Fitting a helical minibinder to a DUF86 domain-containing protein

The site on this DUF86 domain-containing protein poses a problem of mixed chemistry. Aromatic and aliphatic side chains lie among lysines, histidines and acidic groups, so a binder must cover nonpolar surface while leaving nearby polar groups with either water or a partner. The binder here has 94 residues and meets the site mainly through its first and third helices. Every structure and outcome described is a prediction, and none rests on a measurement of binding.

Target sequence: MNKIDINKKLIIDRIDIIQKSVERLKKMRKMSQGKFALEDNFAIAEHNLRRALEAVFDIGSHILSRIPHVQVSAYKEIAQKLGEYKIISKKFAENNLTEMAGYRNRLTHFYFDVTPLEMYKIVKKDLGDFDTFLNYIKVFLSHHSKRK

Starting binder sequence: SPDDEPDSPAAEFRRFGALSEDLHDLVDEFVEAGPRATEARLRAALRRAMREHDPDPDEVPEMIEAALAAWRALREQRATKTGEEARALREALQ

In silico complex, binder last:
Amino acid sequence: MNKIDINKKLIIDRIDIIQKSVERLKKMRKMSQGKFALEDNFAIAEHNLRRALEAVFDIGSHILSRIPHVQVSAYKEIAQKLGEYKIISKKFAENNLTEMAGYRNRLTHFYFDVTPLEMYKIVKKDLGDFDTFLNYIKVFLSHHSKRK
Amino acid sequence: SPDDEPDSPAAEFRRFGALSEDLHDLVDEFVEAGPRATEARLRAALRRAMREHDPDPDEVPEMIEAALAAWRALREQRATKTGEEARALREALQ
Repeated sequence: MNKIDINKKLIIDRIDIIQKSVERLKKMRKMSQGKFALEDNFAIAEHNLRRALEAVFDIGSHILSRIPHVQVSAYKEIAQKLGEYKIISKKFAENNLTEMAGYRNRLTHFYFDVTPLEMYKIVKKDLGDFDTFLNYIKVFLSHHSKRK
Repeated sequence: SPDDEPDSPAAEFRRFGALSEDLHDLVDEFVEAGPRATEARLRAALRRAMREHDPDPDEVPEMIEAALAAWRALREQRATKTGEEARALREALQ
């Protein structure tokens, strides 16, 4: 009997998106800040960051949808609940993933643009947050992978 | 209530949550310990913590390796941020 009815294919597909998008962003670390800010390079960075963040919260939303009586209406609530249920550590949920939820919101809202400078800082120092998230998800999946 | 049944999804999430919390706390503790923390010491601590939860033995190796990977990622990220802060300070003083 499965412990929890999790769509592993959905999660694995989203992990692949995160890994590919983050790999592309890591390659952009070689650029100077000025070169990074050029329209084409910034567009590539924005696209990949948006895709990676969307995939992170798709995974979170899916896992939470399988917990009885859990409902979320905002990305920051997804982060909070993932920590509450120990899918990720409470510290990571409250700090890193909550910050990522903020960026996810800003990337979809015309009024709250992420500037080239801010994007450059994310690419230089915060991409490890995606790796950390994926490793917490692997702990979760390891618990469920052999019970099918 | 249905949520109190031993085999219910809610009960399973609580059991996973208890185990997961101990693993996350160890990872965080070893990140905070800095250079004195070793992979061998964390692996031993993870094995001890998992043993206390009477886990499915088939899950143990993968969960330990995933927790070690999480520790490595957090450690690397902390080191990167510290290095960037030191560089920024050095540049500001020039």

Each variant is made from, and compared with, the best design so far, called the parent. Edits always refer to binder residues, and target residues are identified as such.

The first variant, F16Q in helix 1, is predicted to bind more weakly than the starting design. The phenylalanine lies against the target's I87, F140 and H143, a largely nonpolar patch suited to an aromatic ring. Glutamine offers a polar amide in its place and probably covers the patch poorly, although the variant yields no reliable bound structure to confirm this.

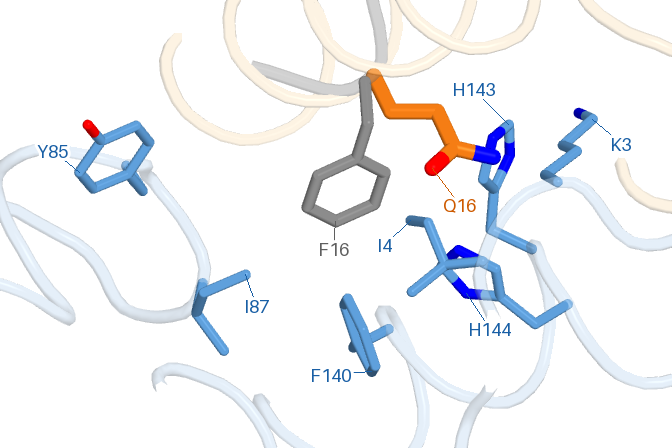
F16Q overlaid on the parent's pose, with the old side chain in gray, the new one in orange and target residues, including I87, F140 and H143, in blue. Only one of the repeated predictions is pictured each time, with dashes for its possible hydrogen bonds; the description keeps to bonds found in a majority of the models.

With A66G in helix 3, the design is predicted to bind much more tightly. The alanine rests on the target's K138 and V139, whereas glycine only grazes the target's N135 and V139. The gains come farther along the helix, where binder A70 now meets target Y136 and binder A73 meets target D131 and T132, while binder S20 gives up its packing against target K86. Glycine usually costs helix stability, but removing a methyl group here seems to let the helix settle closer to the target. This variant becomes the parent.

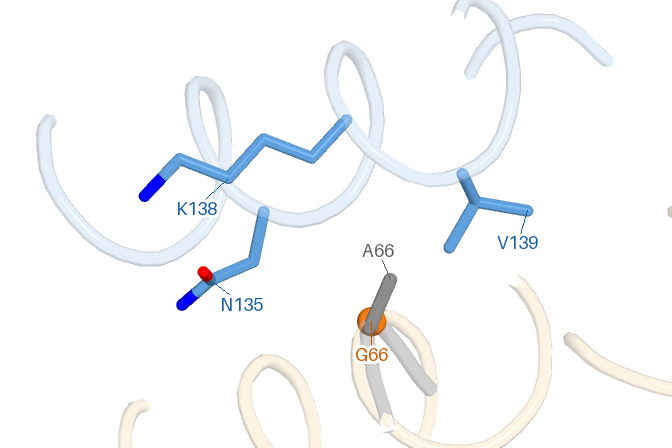
A66G beside target residues N135, K138 and V139.

E32D, in helix 1, leaves predicted binding about the same. Glutamate and aspartate both form a salt bridge with the target's K91, whose long, flexible side chain can presumably accommodate an acid shorter by one methylene. The parent keeps E32.

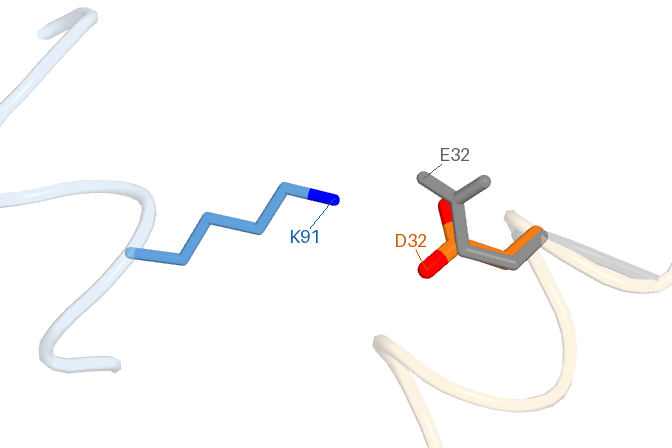
E32D and the target's K91.

The variant D3F, in the N-terminal loop, is predicted to bind much more weakly. The aspartate makes a hydrogen bond to the target's H69, which a phenyl ring cannot reproduce. Losing that bond may release the loop, but the variant cannot be placed on the target with confidence, so the cause remains uncertain.

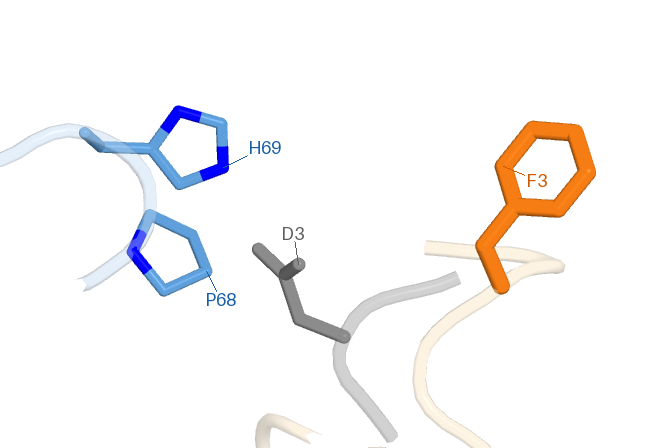
D3F superimposed on the parent's pose near target P68 and H69.

Much weaker binding is also predicted for E59L in helix 3. The glutamate both lies against the target's H143 and hydrogen bonds to it. Leucine could supply nonpolar contact but has no polar group for the bond. No dependable pose emerges for the variant, which suggests that bulk alone is not enough at this position.

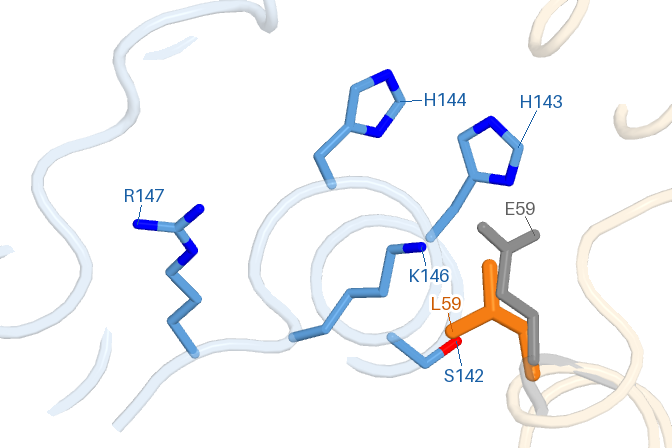
E59L with target residues S142, H143, H144, K146 and R147.

D7E, another edit in the N-terminal loop, is predicted to make the design bind much more weakly. The aspartate only brushes the target's M1 and N2, and the glutamate finds no lasting contact. Elsewhere, binder D3 loses its hydrogen bond to target H69, and binder E12 leaves target I4. Since the charge is unchanged, the extra length may be disturbing the shape of the loop.

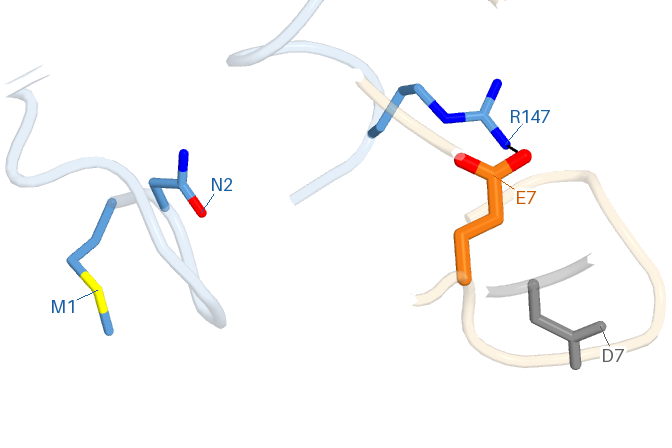
D7E shown with the target's M1, N2 and R147.

The helix 1 variant G17M is predicted to bind more tightly. Glycine scarcely reaches the target's Y85 and K86, while methionine packs against both. Its flexible, nonpolar side chain plausibly fills vacant space beside the tyrosine and the hydrocarbon stem of the lysine. Nearby contacts rearrange too: binder D7 gains a backbone hydrogen bond to target N2, binder P9 moves from target P68 to N2, and binder F13 exchanges target R66 for Y85, while binder E12 loses target I4. G17M is carried forward with A66G.

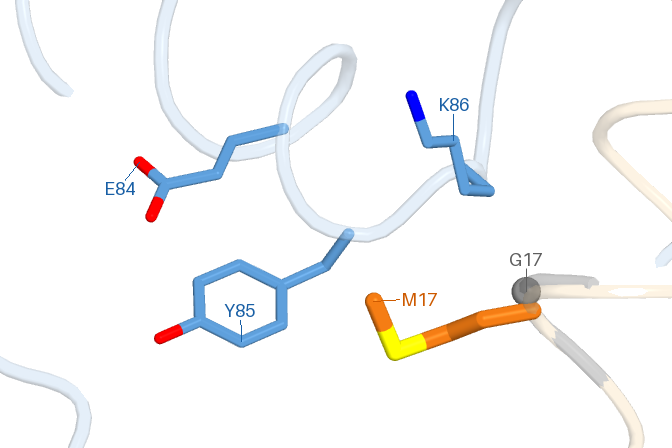
G17M next to target E84, Y85 and K86.

With V27Q, farther along helix 1, the binder is predicted to bind much more weakly. The valine makes only glancing contact with the target's Y136, and the variant has no trustworthy bound structure, so the contacts do not explain the size of the effect. A longer, polar side chain may simply fit this space badly.

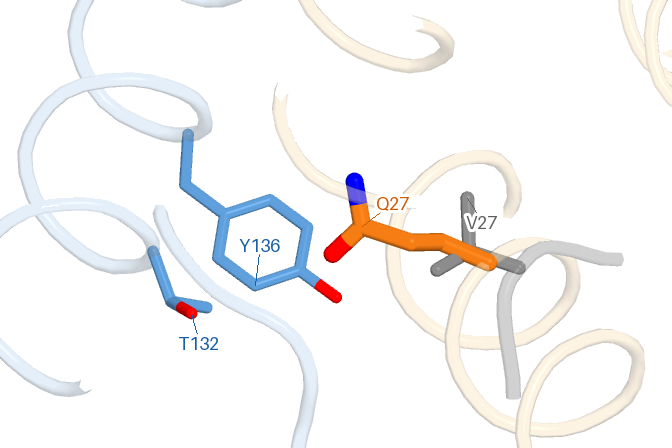
V27Q laid onto the parent's pose, with target T132 and Y136.

F16V returns to position 16 and is predicted to bind much more weakly. In the current parent the ring sits against the target's F140, H143 and H144; with valine, the binder's placement is uncertain. Valine is nonpolar, but it is short, branched at the beta carbon and less comfortable in a helix. Taken with F16Q, this suggests that the patch calls for the reach and broad face of a ring, which neither replacement has.

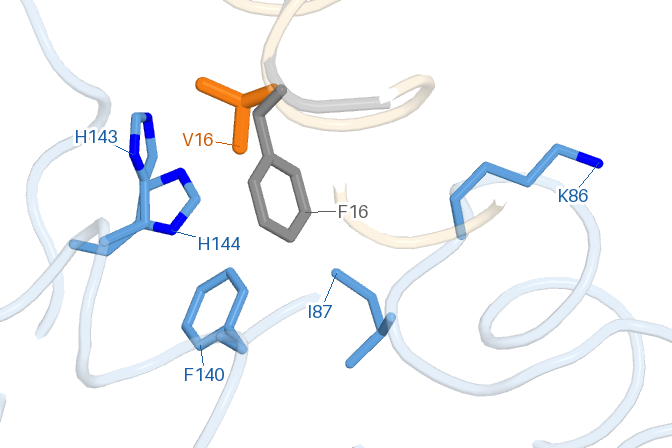
F16V overlaid on the parent's pose among target residues including F140, H143 and H144.

For M63V in helix 3, the prediction is again much weaker binding. Methionine extends across the target's V139, S142 and H143. Valine probably cannot span that surface, and its branching adds bulk close to the binder's backbone. This reasoning rests on the parent alone, because the variant settles into no convincing pose.

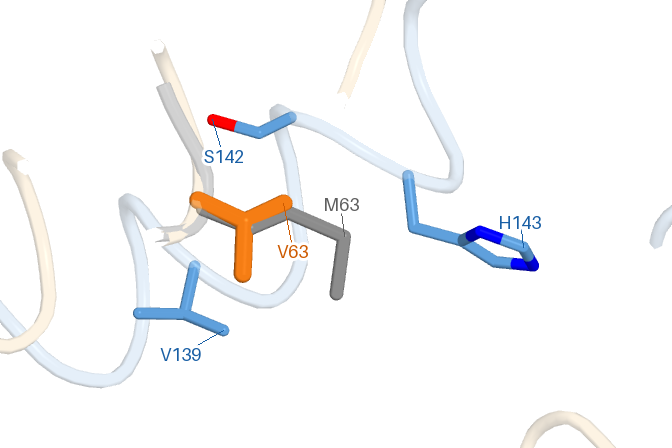
M63V superimposed on the parent's pose beside target V139, S142 and H143.

G66A, which restores the starting residue, is predicted to bind much more weakly. The glycine lightly touches the target's N135, K138 and V139, but with alanine the binder shifts and this position holds no steady contact. Binder H24 loses its hydrogen bond to the backbone of target I88, binder D28 leaves target K91, and binder M63 leaves target V139. The edit and its reversal agree, and both suggest that even a methyl group obstructs the closer fit.

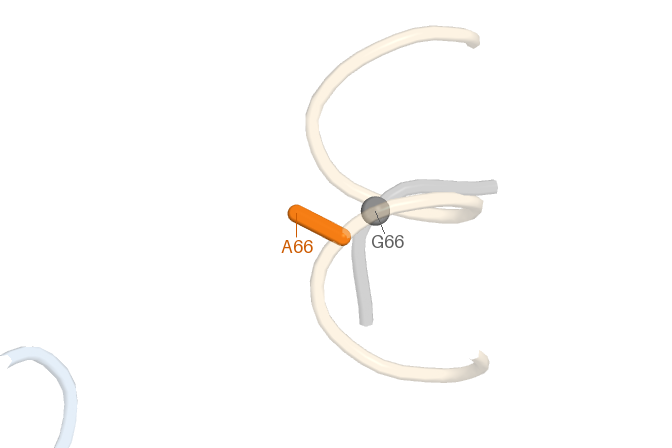
G66A, with the parent binder laid onto the variant's pose and no target residue near enough to draw.

The variant A10T, near the start of helix 1, is predicted to bind much more weakly. Alanine just grazes the target's P68, whereas threonine forms a hydrogen bond to the backbone of target V72. The binder shifts, however: its D7 and P9 lose their contacts with target N2, and its H24 loses the bond to the backbone of target I88. A new hydrogen bond apparently does not repay the disruption of an existing fit.

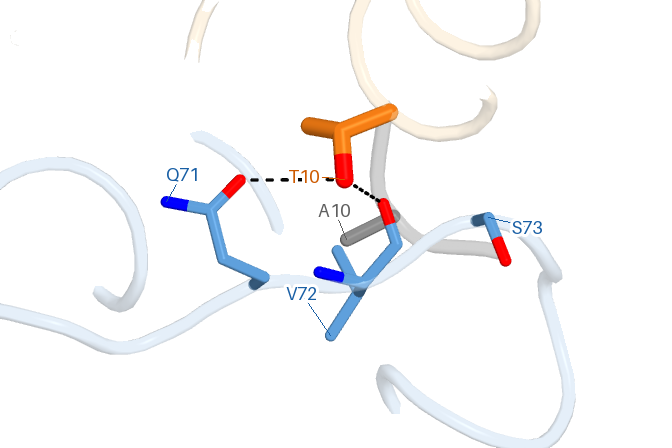
A10T near target Q71, V72 and S73, with the parent binder laid onto the variant's pose.

E12Q in helix 1 gives a design predicted to bind more weakly. Glutamate lies against the target's K3 and hydrogen bonds to its H143, while glutamine merely rests on the target's N2. The bond from binder H24 to the backbone of target I88 also disappears. The two side chains are almost the same size, so the negative charge is the likely reason glutamate suits these lysine and histidine neighbors.

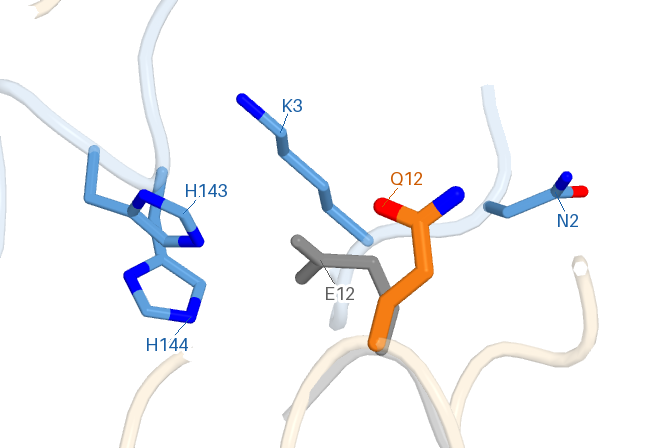
E12Q with the target's N2, K3, H143 and H144.

S20E, in the middle of helix 1, is predicted to bind much more weakly. Serine makes a hydrogen bond to the backbone of the target's K86, an interaction that requires close approach. Glutamate is longer and charged, and cannot donate a hydrogen bond as a hydroxyl can. Its position is not reliably modelled, but crowding or burial of the charge could account for the result.

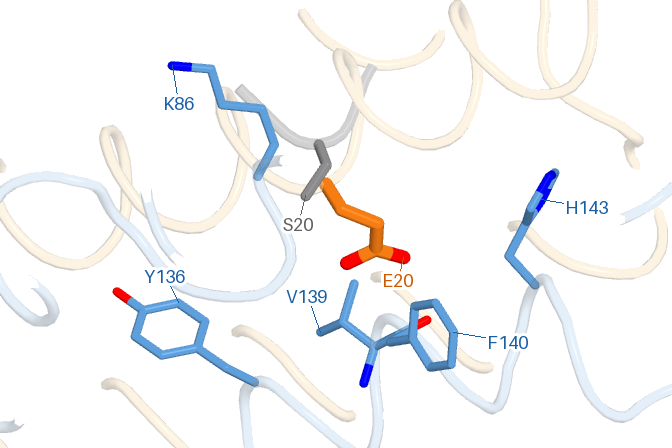
S20E laid onto the parent's pose, with target residues including K86, Y136 and F140.

The edit D28F, also in helix 1, leads to much weaker predicted binding. Aspartate sits against the target's K91, where its negative charge should be welcome. Phenylalanine removes that charge and adds a bulky ring. Either change could be responsible, and without a credible structure for the variant they cannot be separated.

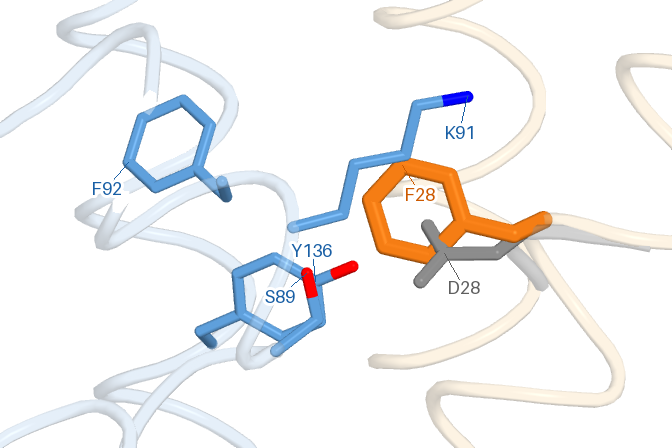
D28F overlaid on the parent's pose near target S89, K91, F92 and Y136.

With A69G in helix 3, the design is predicted to bind more tightly. Alanine packs against the target's N135 and also hydrogen bonds to it through the binder's backbone; glycine keeps the bond and gives up the packing. Binder E62 gains a salt bridge to target K138, while binder M63 loses contact with target V139. As at position 66, one turn away, trimming a methyl group may let the helix seat more favorably. A69G joins the parent.

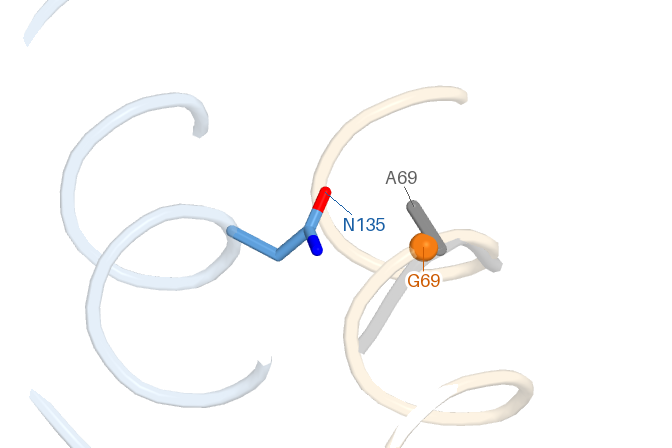
A69G beside the target's N135.

P9I, at the beginning of helix 1, is predicted to bind much more weakly. The proline rests on the target's N2, and its ring restricts the backbone where the loop enters the helix. The isoleucine variant has no well-defined placement on the target, perhaps because it lacks that restraint. The parent keeps P9.

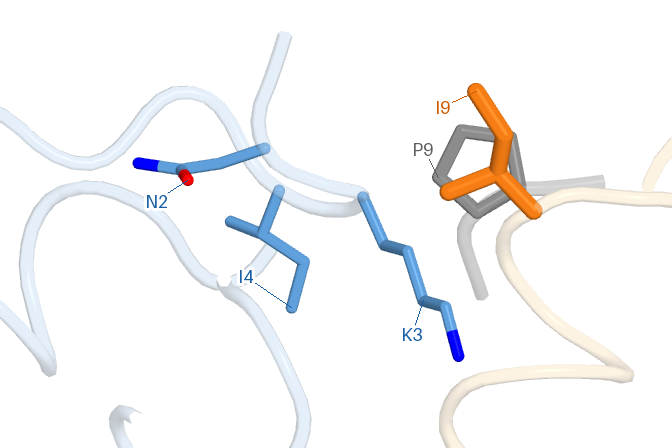
P9I superimposed on the parent's pose, with target N2, K3 and I4.

The best design of the series is therefore G17M+A66G+A69G. It is predicted to bind much more tightly than the starting design, and its interface is modelled with confidence.

Final binder sequence: SPDDEPDSPAAEFRRFMALSEDLHDLVDEFVEAGPRATEARLRAALRRAMREHDPDPDEVPEMIEGALGAWRALREQRATKTGEEARALREALQ

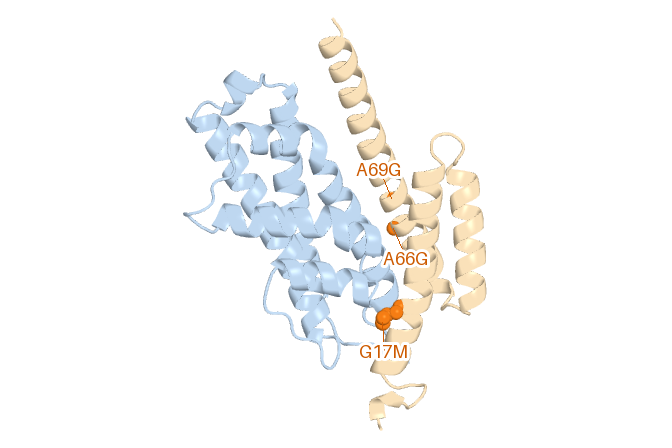
The whole final complex, with the target in pale blue, the binder in pale orange and the edits G17M, A66G and A69G as orange spheres.

Against this target, the predictions favor large nonpolar side chains where there is room for them. The binder's aromatic F16 covers the target's F140, H143 and H144, with binder F13 alongside, though that position is not varied. Flexible methionines suit binder position 17, against target Y85 and K86, and position 63, against target S142 and H143. Where helix 3 passes the target's N135 and V139, they favor glycine over alanine at binder positions 66 and 69.

Around these contacts, the predictions favor matched polar groups: a small hydroxyl at binder position 20 for the target backbone, which binder H24 also engages, glutamates at 12 and 59 for target H143, and acids at 28 and 32 for target K91, with either length serving at 32. They also favor keeping the binder's D3, D7, P9, A10 and V27, even where direct contact is slight. The changes to avoid are shortening the large side chains to valine, making positions 16 or 27 polar, replacing contacting acids with uncharged residues, and adding bulk where the binder already lies close to the target.